# Changing a nanobody against a DUF3024 protein

Our target is the DUF3024 domain-containing protein from Spirochaetae bacterium HGW-Spirochaetae-6.

Target sequence: MPFNDIEKFKYEKIADKFLEKRRPPIHIRNKLDISYKIIDTSIEIYEIRPSWRDEKEILETPVAKAKFIKKTKTWKIYWQRADLKWHKYDPNPEVQLLDDFFKIVDEDKNCCFWG

Starting nanobody, numbered sequentially along the chain: QVQLVESGGGLVQAGDSLRLSCAASGRTDSIYSMAWFRQAPGKEREFVAAIGWLGGSTYYADSVRGRFTISKDNAKNTVNLRMNSLKSEDTAIYYCAARVEFNGYELRSPEGFDYWGQGTQVTVSS

Structure prediction before any mutation:
């Protein structure tokens, strides 16, 4: 069920383009950065920053997830809410292209992903 | 741990401009985002504008878009709200708020903010 190497490479290129646009300047990255992980058939975006409680502890906070649905060849979009669980992103719960997922997250029209 | 102090409120005429300022002190290196909310008598606190503290992305309520501008000065640890073309419906207590980490609340939700100022009154007479 995980992506094969060709699929993984393709999706990594798309995600890398998003990171290039969205990552803060290099001198800020020790205080705030973003990353992604590919897990099975999902791509998860994380925000990385030191804990304000203990600056030596690095926190990876889930921001958004796109899950590939093989049957429809589409991507379901989720966001993490205060209960720390993934919830369907109701404003736009499913998109055809992974690029559309990253556009939605970057634009954040409903103020759900970034602060 | 983070203290917020608003200034710049007052009584103005419809059509006038005002600039609100919010000074942050304490552990300001922990701030994730800053926002302005407002509350008119008898109404719930409503979102006005927000800015990402490091990235600088800005967000506005539809009722103020094009009239209000949020900005920041990280060196001075301040967030400003320039309010142009003020209307009587803008009359409210304006609150500065800070969020120290992402917590699963949308940015427009007051529940997502950890620290609040005391508020500054803005009154717009016609």
């Amino acid at each position: 069920m995980p992506f094969n190497d060709i699929e993984k490479f393709k999706y990594e290129k798309i995600a890398d383009k998003f990171l290039e646009k969205r990552r803060p300047p290099i001198h800020i990255r020790n205080k705030l950065d973003i990353s992604y992980k590919i897990i099975d058939t999902s791509i998860e975006i994380y925000e990385i920053r030191p804990s304000w409680r203990d600056e030596k502890e690095i926190l990876e906070t889930p921001v958004a997830k796109a899950k590939f649905i093989k049957k429809t060849k589409t991507w379901k979009i989720y966001w993490q809410r205060a209960d720390l669980k993934w919830h369907k992103y109701d404003p736009n719960p499913e998109v055809q292209l992974l690029d559309d997922f990253f556009k939605i997250v970057d634009e954040d029209k409903n103020c759900c992903f970034w602060g | 741990q983070v203290q917020l102090v608003e200034s710049g409120g007052g009584l103005v005429q419809a059509g006038d401009s005002l600039r609100l300022s919010c000074a942050a002190s304490g552990r300001t290196d922990s701030i994730y985002s800053m926002a302005w909310f407002r509350q008119a008598p008898g109404k719930e606190r409503e979102f006005v504008a927000a800015i990402g503290w490091l990235g600088g992305s800005t967000y506005y309520a539809d009722s103020v878009r094009g009239r209000f501008t949020i900005s920041k000065d990280n060196a001075k640890n301040t967030v400003n709200l320039r309010m142009n073309s003020l209307k009587s419906e803008d009359t409210a207590i304006y609150y500065c708020a800070a969020r120290v980490e992402f917590n699963g609340y949308e940015l427009r939700s007051p529940e997502g903010f950890d620290y609040w100022g005391q508020g500054t009154q803005v009154t717009v007479s016609s």

Every structure and binding effect here is computed, not measured, and may be mistaken.

## The CDR1 and CDR2 edges

We begin with Ser30→Asp in the binder's CDR1. The serine rests against target Trp52, and its backbone hydrogen-bonds to target Arg49. The change is predicted to weaken binding, so the starting design remains our best so far, the incumbent. The model cannot place this variant reliably, but a carboxylate may be unwelcome near target Glu55.

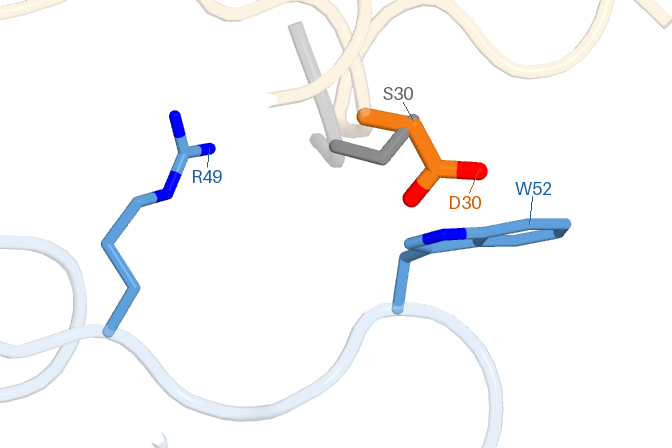
Ser30→Asp beside target Arg49 and Trp52, with the old side chain gray, the new one orange and target residues blue. Throughout, dashed lines are the polar contacts of just the one model drawn; the description keeps to bonds found in a majority of the models.

In CDR2 we try Leu54→Phe/Ser57→Gly. The leucine lies against target Ile28, Lys31 and Leu32, while the serine grazes target Arg22. Predicted binding is essentially unchanged, and the incumbent stays. Phe54 keeps Lys31 and Leu32 but loses Ile28, and Gly57 has no lasting partner. Elsewhere, binder Arg27 settles against target Trp52, so small gains and losses may cancel.

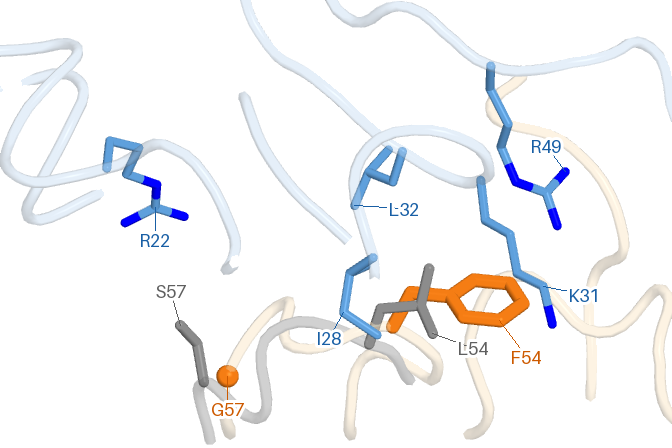
Leu54→Phe/Ser57→Gly with target Arg22, Ile28, Lys31, Leu32 and Arg49.

## The cysteine pair and the Trp52 patch

Now take Glu106→Asp in CDR3, where the glutamate touches target Cys112. Predicted affinity increases, and this becomes the incumbent. Asp106 contacts both target Cys111 and Cys112, and binder Tyr59 gains packing and a hydrogen bond with target Asp108, although binder Leu107 leaves target Gly115. The charge is the same, so the shorter side chain probably lets the loop sit more snugly.

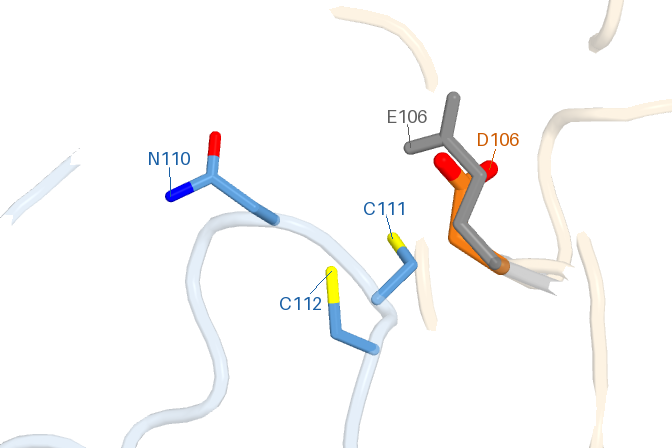
Glu106→Asp with target Asn110, Cys111 and Cys112.

Our next step is Ser30→Phe/Phe102→Tyr. In the incumbent, Ser30 touches target Trp52 and Phe102 touches target Thr61. The pair is predicted to strengthen binding, and we carry both forward.

Phe30 spreads across target Pro50, Trp52 and Glu55, with its backbone bonded to Arg49. Tyr102 keeps Thr61, adds target Phe113, and hydrogen-bonds to the target backbone at Gln80 and Cys112. Binder Arg27 also gains a salt bridge to target Glu55. Both the broad ring and the added hydroxyl plausibly help, but we cannot divide the credit.

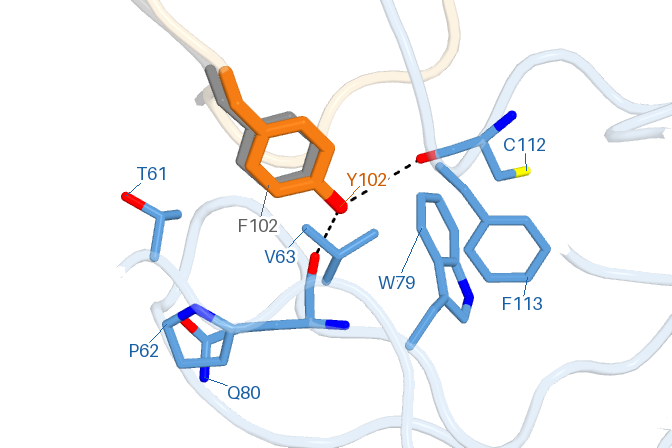
Phe102→Tyr among target residues including Thr61, Gln80, Cys112 and Phe113.

What about Phe30→His/Gly104→Ile? Phe30 covers the patch we just saw, while Gly104 skims the target from Trp79 to Ala82. By the model, this variant is far less likely to bind, and we leave it. No dependable structure emerges. Histidine may offer poorer nonpolar packing, or isoleucine may crowd a turn that needs glycine.

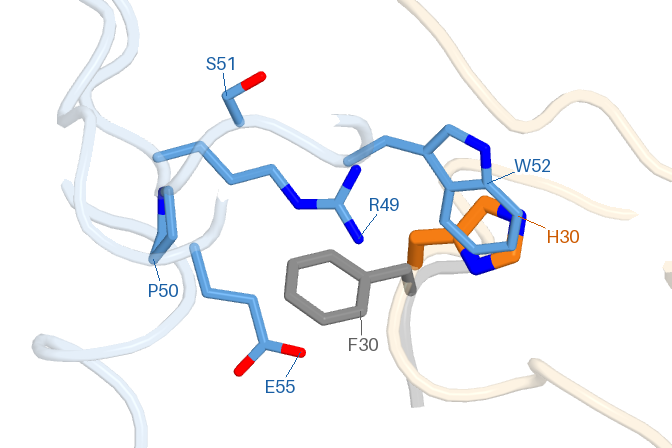
Phe30→His, laid onto the incumbent's pose, with target Arg49, Pro50, Ser51, Trp52 and Glu55.

## Along CDR3 and across to CDR2

We turn to Tyr105→Arg, replacing a ring that leans on target Ala82. Predicted affinity decreases sharply, so tyrosine stays. The model offers no trustworthy arrangement to inspect, but a flexible, charged side chain is probably a poor substitute for a flat ring against alanine's methyl group.

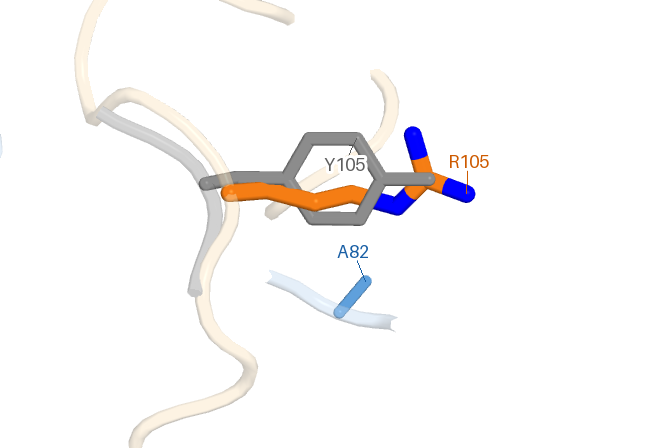
Tyr105→Arg beside target Ala82.

Back in CDR2, Ser57→Asn alters a residue that only brushes target Arg22. Predicted binding is about the same, and we keep serine. The asparagine makes glancing contact with Arg22, Asp106 and Trp114, all on the target, which seems too light to matter.

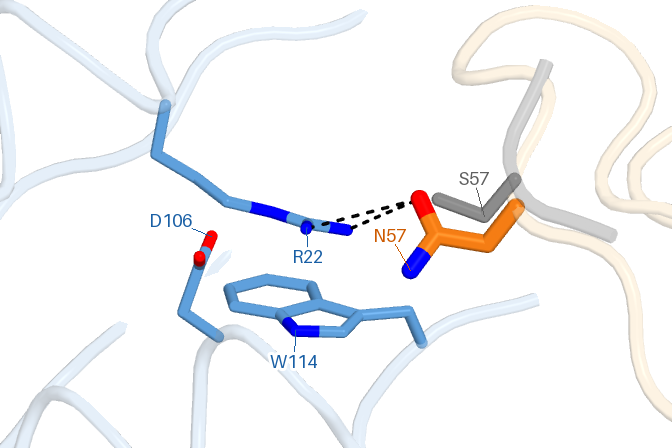
Ser57→Asn with target Arg22, Asp106 and Trp114.

Consider Leu107→Val. The leucine touches target Cys111 and Gly115, and shares a backbone-to-backbone hydrogen bond with Cys111. Predicted binding is reduced, and the incumbent holds. Valine preserves both interactions with Cys111 but no longer reaches Gly115. Binder Tyr32 also loses its bond to that glycine, though binder Ser57 gains one to target Arg22. Leucine's length may help seat the target's C-terminus.

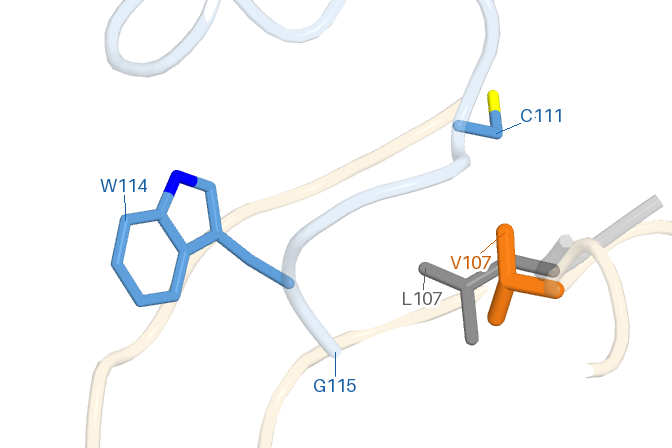
Leu107→Val with target Cys111, Trp114 and Gly115.

Next comes Val100→Asn. This valine sits against target Trp52, and its backbone bonds to target Arg49. Predicted affinity hardly moves, so we retain valine. Asparagine makes the same contacts, while binder Arg27 loses its packing on Trp52. A backbone bond needs no particular side chain, which may explain the tolerance.

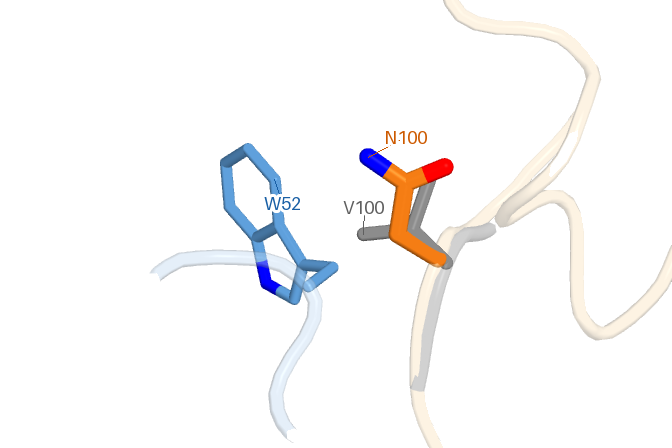
Val100→Asn beside target Trp52.

With Leu54→Ile/Glu101→Leu we alter two loops. Leu54 contacts target Ile28, Lys31 and Leu32, and Glu101 forms a salt bridge with target Arg53. The pair is predicted to weaken binding greatly, and we drop it. How this variant would sit is uncertain. Leucine cannot form the salt bridge, and isoleucine branches closer to the backbone, so either change could be responsible.

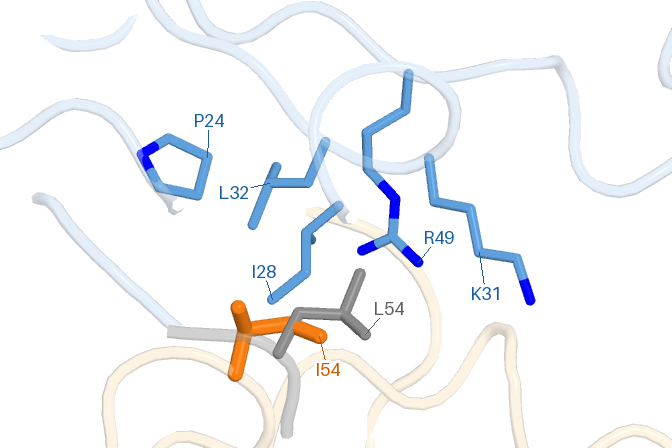
Leu54→Ile with target Pro24, Ile28, Lys31, Leu32 and Arg49.

Now we try Tyr102→Val/Tyr105→Val. Tyr102 touches target Thr61 and Phe113 and bonds to the backbone of Gln80 and Cys112, while Tyr105 covers target Ala82. The model finds this design less likely to bind, so both tyrosines stay.

Val102 retains only Thr61, Val105 scarcely reaches Ala82, and binder Asp106 loses both target cysteines. A backbone bond does appear between binder Gly52 and target Gly115. Valine probably lacks the necessary reach, though we cannot say which position costs more.

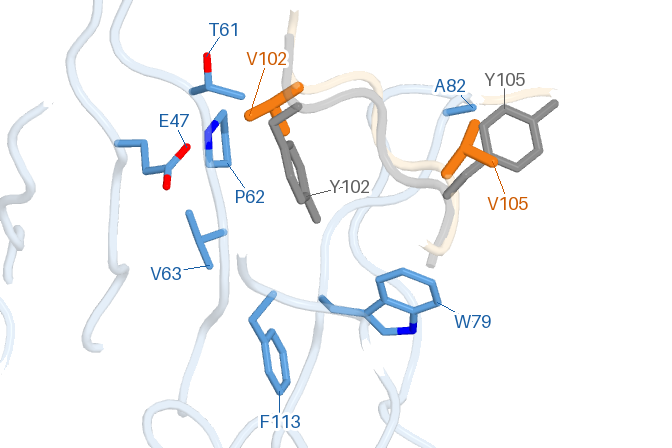
Tyr102→Val/Tyr105→Val among target residues including Thr61, Trp79, Ala82 and Phe113.

## Around the target's C-terminal stretch

Our next change is Arg108→His. The arginine lies along target Asn110 and Cys111 and hydrogen-bonds to the Asn110 backbone. Predicted affinity decreases, and we keep arginine. Histidine holds the packing but loses the bond, perhaps because it is too short. Other contacts also go, including binder Tyr59's bond to target Asp108, while binder Arg99 gains a bond to target Gly115.

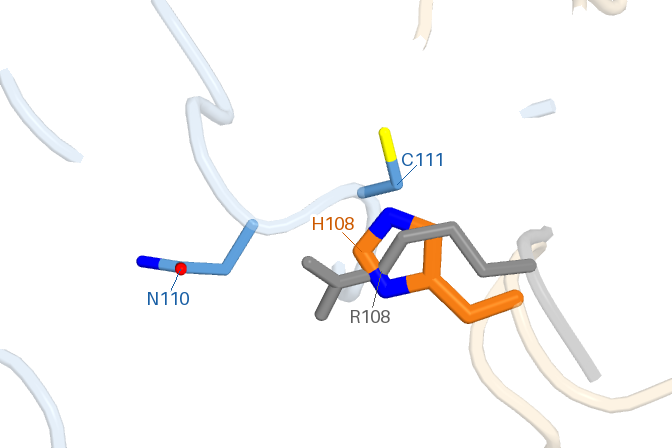
Arg108→His with target Asn110 and Cys111.

In CDR1, Ser33→Asn replaces a residue resting on target Gly115. This step is predicted to weaken binding, so the incumbent stands. Asparagine still touches Gly115, but binder Ile31 loses its backbone bond to target Arg49, and binder Tyr102 loses target Cys112 and Phe113. The local contact doesn't explain the result; the extra bulk may nudge the neighbouring loops.

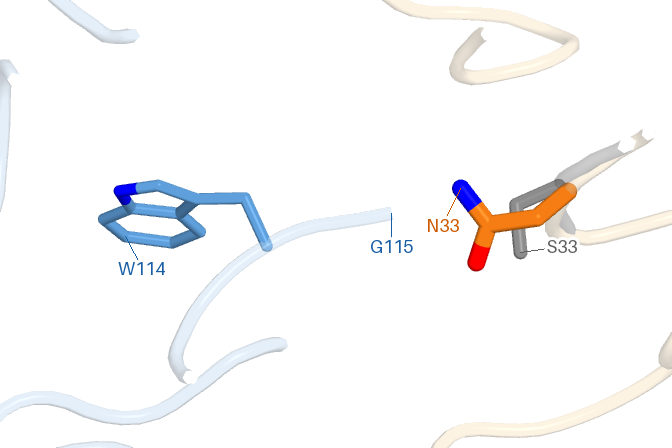
Ser33→Asn with target Trp114 and Gly115.

Then comes Tyr102→Phe/Gly104→Met. Tyr102 meets target Thr61 and Phe113 and bonds to the Gln80 and Cys112 backbone, while Gly104 passes lightly over target Trp79 through Ala82. Predicted binding is greatly reduced, and we keep neither change. The modelled complex is unreliable. Losing the hydroxyl could matter, although earlier designs tolerated Phe102. Both steps that enlarge Gly104 fare badly, which suggests crowding without isolating it.

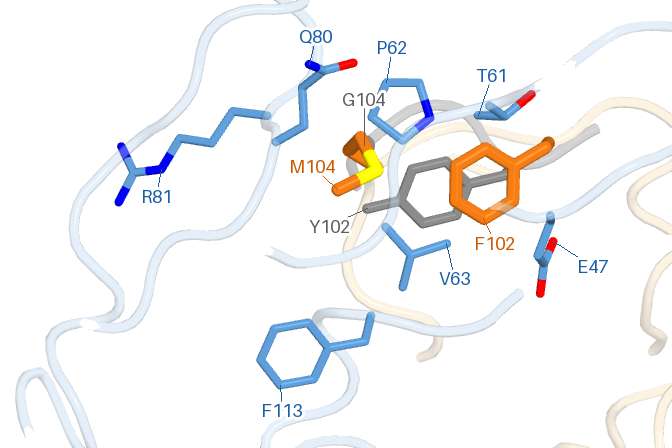
Tyr102→Phe/Gly104→Met among target residues including Thr61, Gln80, Arg81 and Phe113.

Returning to CDR1, we try Tyr32→His. The tyrosine contacts target Glu47, Arg49 and Gly115, hydrogen-bonding to Glu47 and the Gly115 backbone. Predicted binding is improved, and we have a new incumbent.

His32 still touches Arg49 and Gly115 but makes neither bond, and binder Phe30 and Ile31 lose their backbone bonds to Arg49. In exchange, binder Gly55 bonds to the Gly115 backbone, Ser57 bonds to target Arg22, and Glu101 meets target Trp52. Binder Asp29 also no longer sits near the like-charged target Glu55. The smaller ring may let the whole interface settle differently, since its own contacts don't explain the gain.

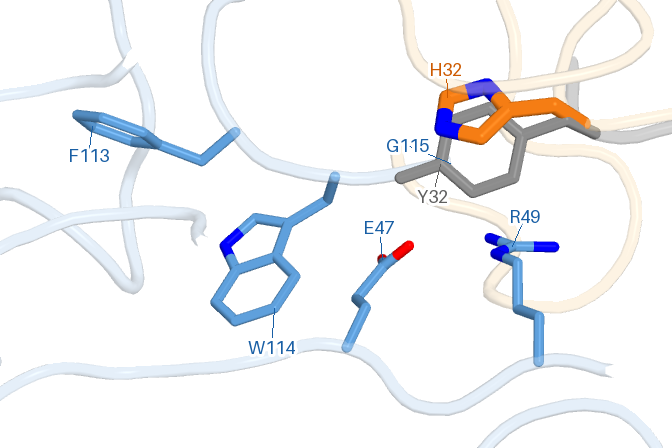
Tyr32→His with target Glu47, Arg49, Phe113, Trp114 and Gly115.

We revisit Ser57→Asn, now that the serine hydrogen-bonds to target Arg22. Predicted affinity stays about level, and serine remains. Asparagine bonds to the same arginine, so either small polar side chain seems to serve.

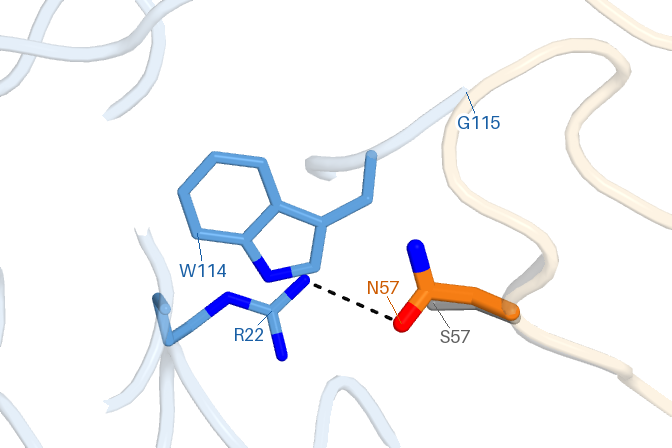
Ser57→Asn with target Arg22, Trp114 and Gly115.

Nearby, Tyr59→Leu replaces a ring that lies against target Asp108 and Cys111 and hydrogen-bonds to that aspartate. By the model, this design is much less likely to bind, so tyrosine stays. We get no reliable structure, but leucine has neither the hydroxyl nor the flat ring, and either loss could be costly.

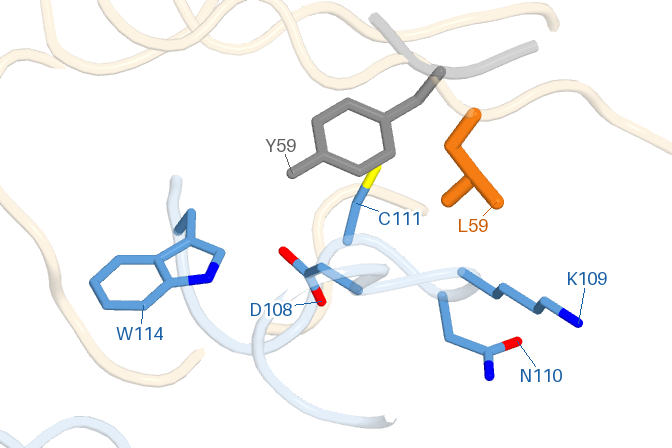
Tyr59→Leu with target Asp108, Lys109, Asn110, Cys111 and Trp114.

## The whole interface

Our best design carries Ser30→Phe/Tyr32→His/Phe102→Tyr/Glu106→Asp. Its predicted binding is greatly improved over the start, with moderate confidence in the modelled interface.

Final nanobody: QVQLVESGGGLVQAGDSLRLSCAASGRTDFIHSMAWFRQAPGKEREFVAAIGWLGGSTYYADSVRGRFTISKDNAKNTVNLRMNSLKSEDTAIYYCAARVEYNGYDLRSPEGFDYWGQGTQVTVSS

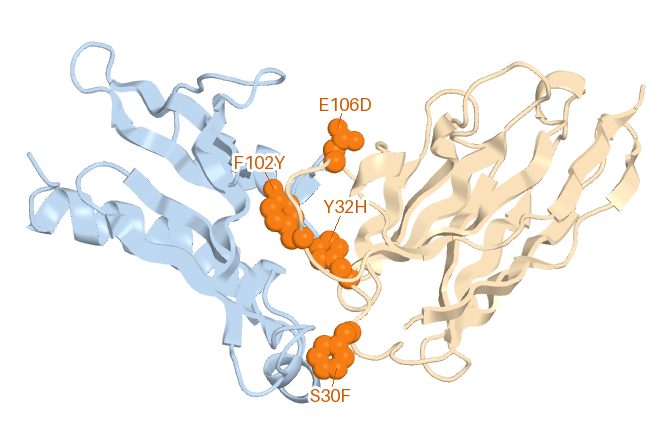
The final complex, with the target pale blue, the binder pale orange and side chains that differ from the start as orange spheres.

So what does this target want? Along its C-terminal stretch, the predictions favor binder Tyr59 bonding to target Asp108, a short acid at binder position 106 beside the cysteines, and the reach of binder Leu107 and Arg108. Against target Gly115, they prefer compact side chains: binder His32 over tyrosine, and Ser33 over asparagine.

They also favor aromatic binder residues: Phe30 on target Trp52 and Tyr102 bonding to the target backbone, whose benefit we see only together, and Tyr105 on target Ala82. Binder positions 57 and 100 look more forgiving, as both accept asparagine.

On the binder, the predictions argue against aspartate at 30, leucine at 59, arginine at 105, and shortening 107 or 108. Enlarging Gly104 or removing the acid at 101 also looks risky, though that evidence comes only from paired changes.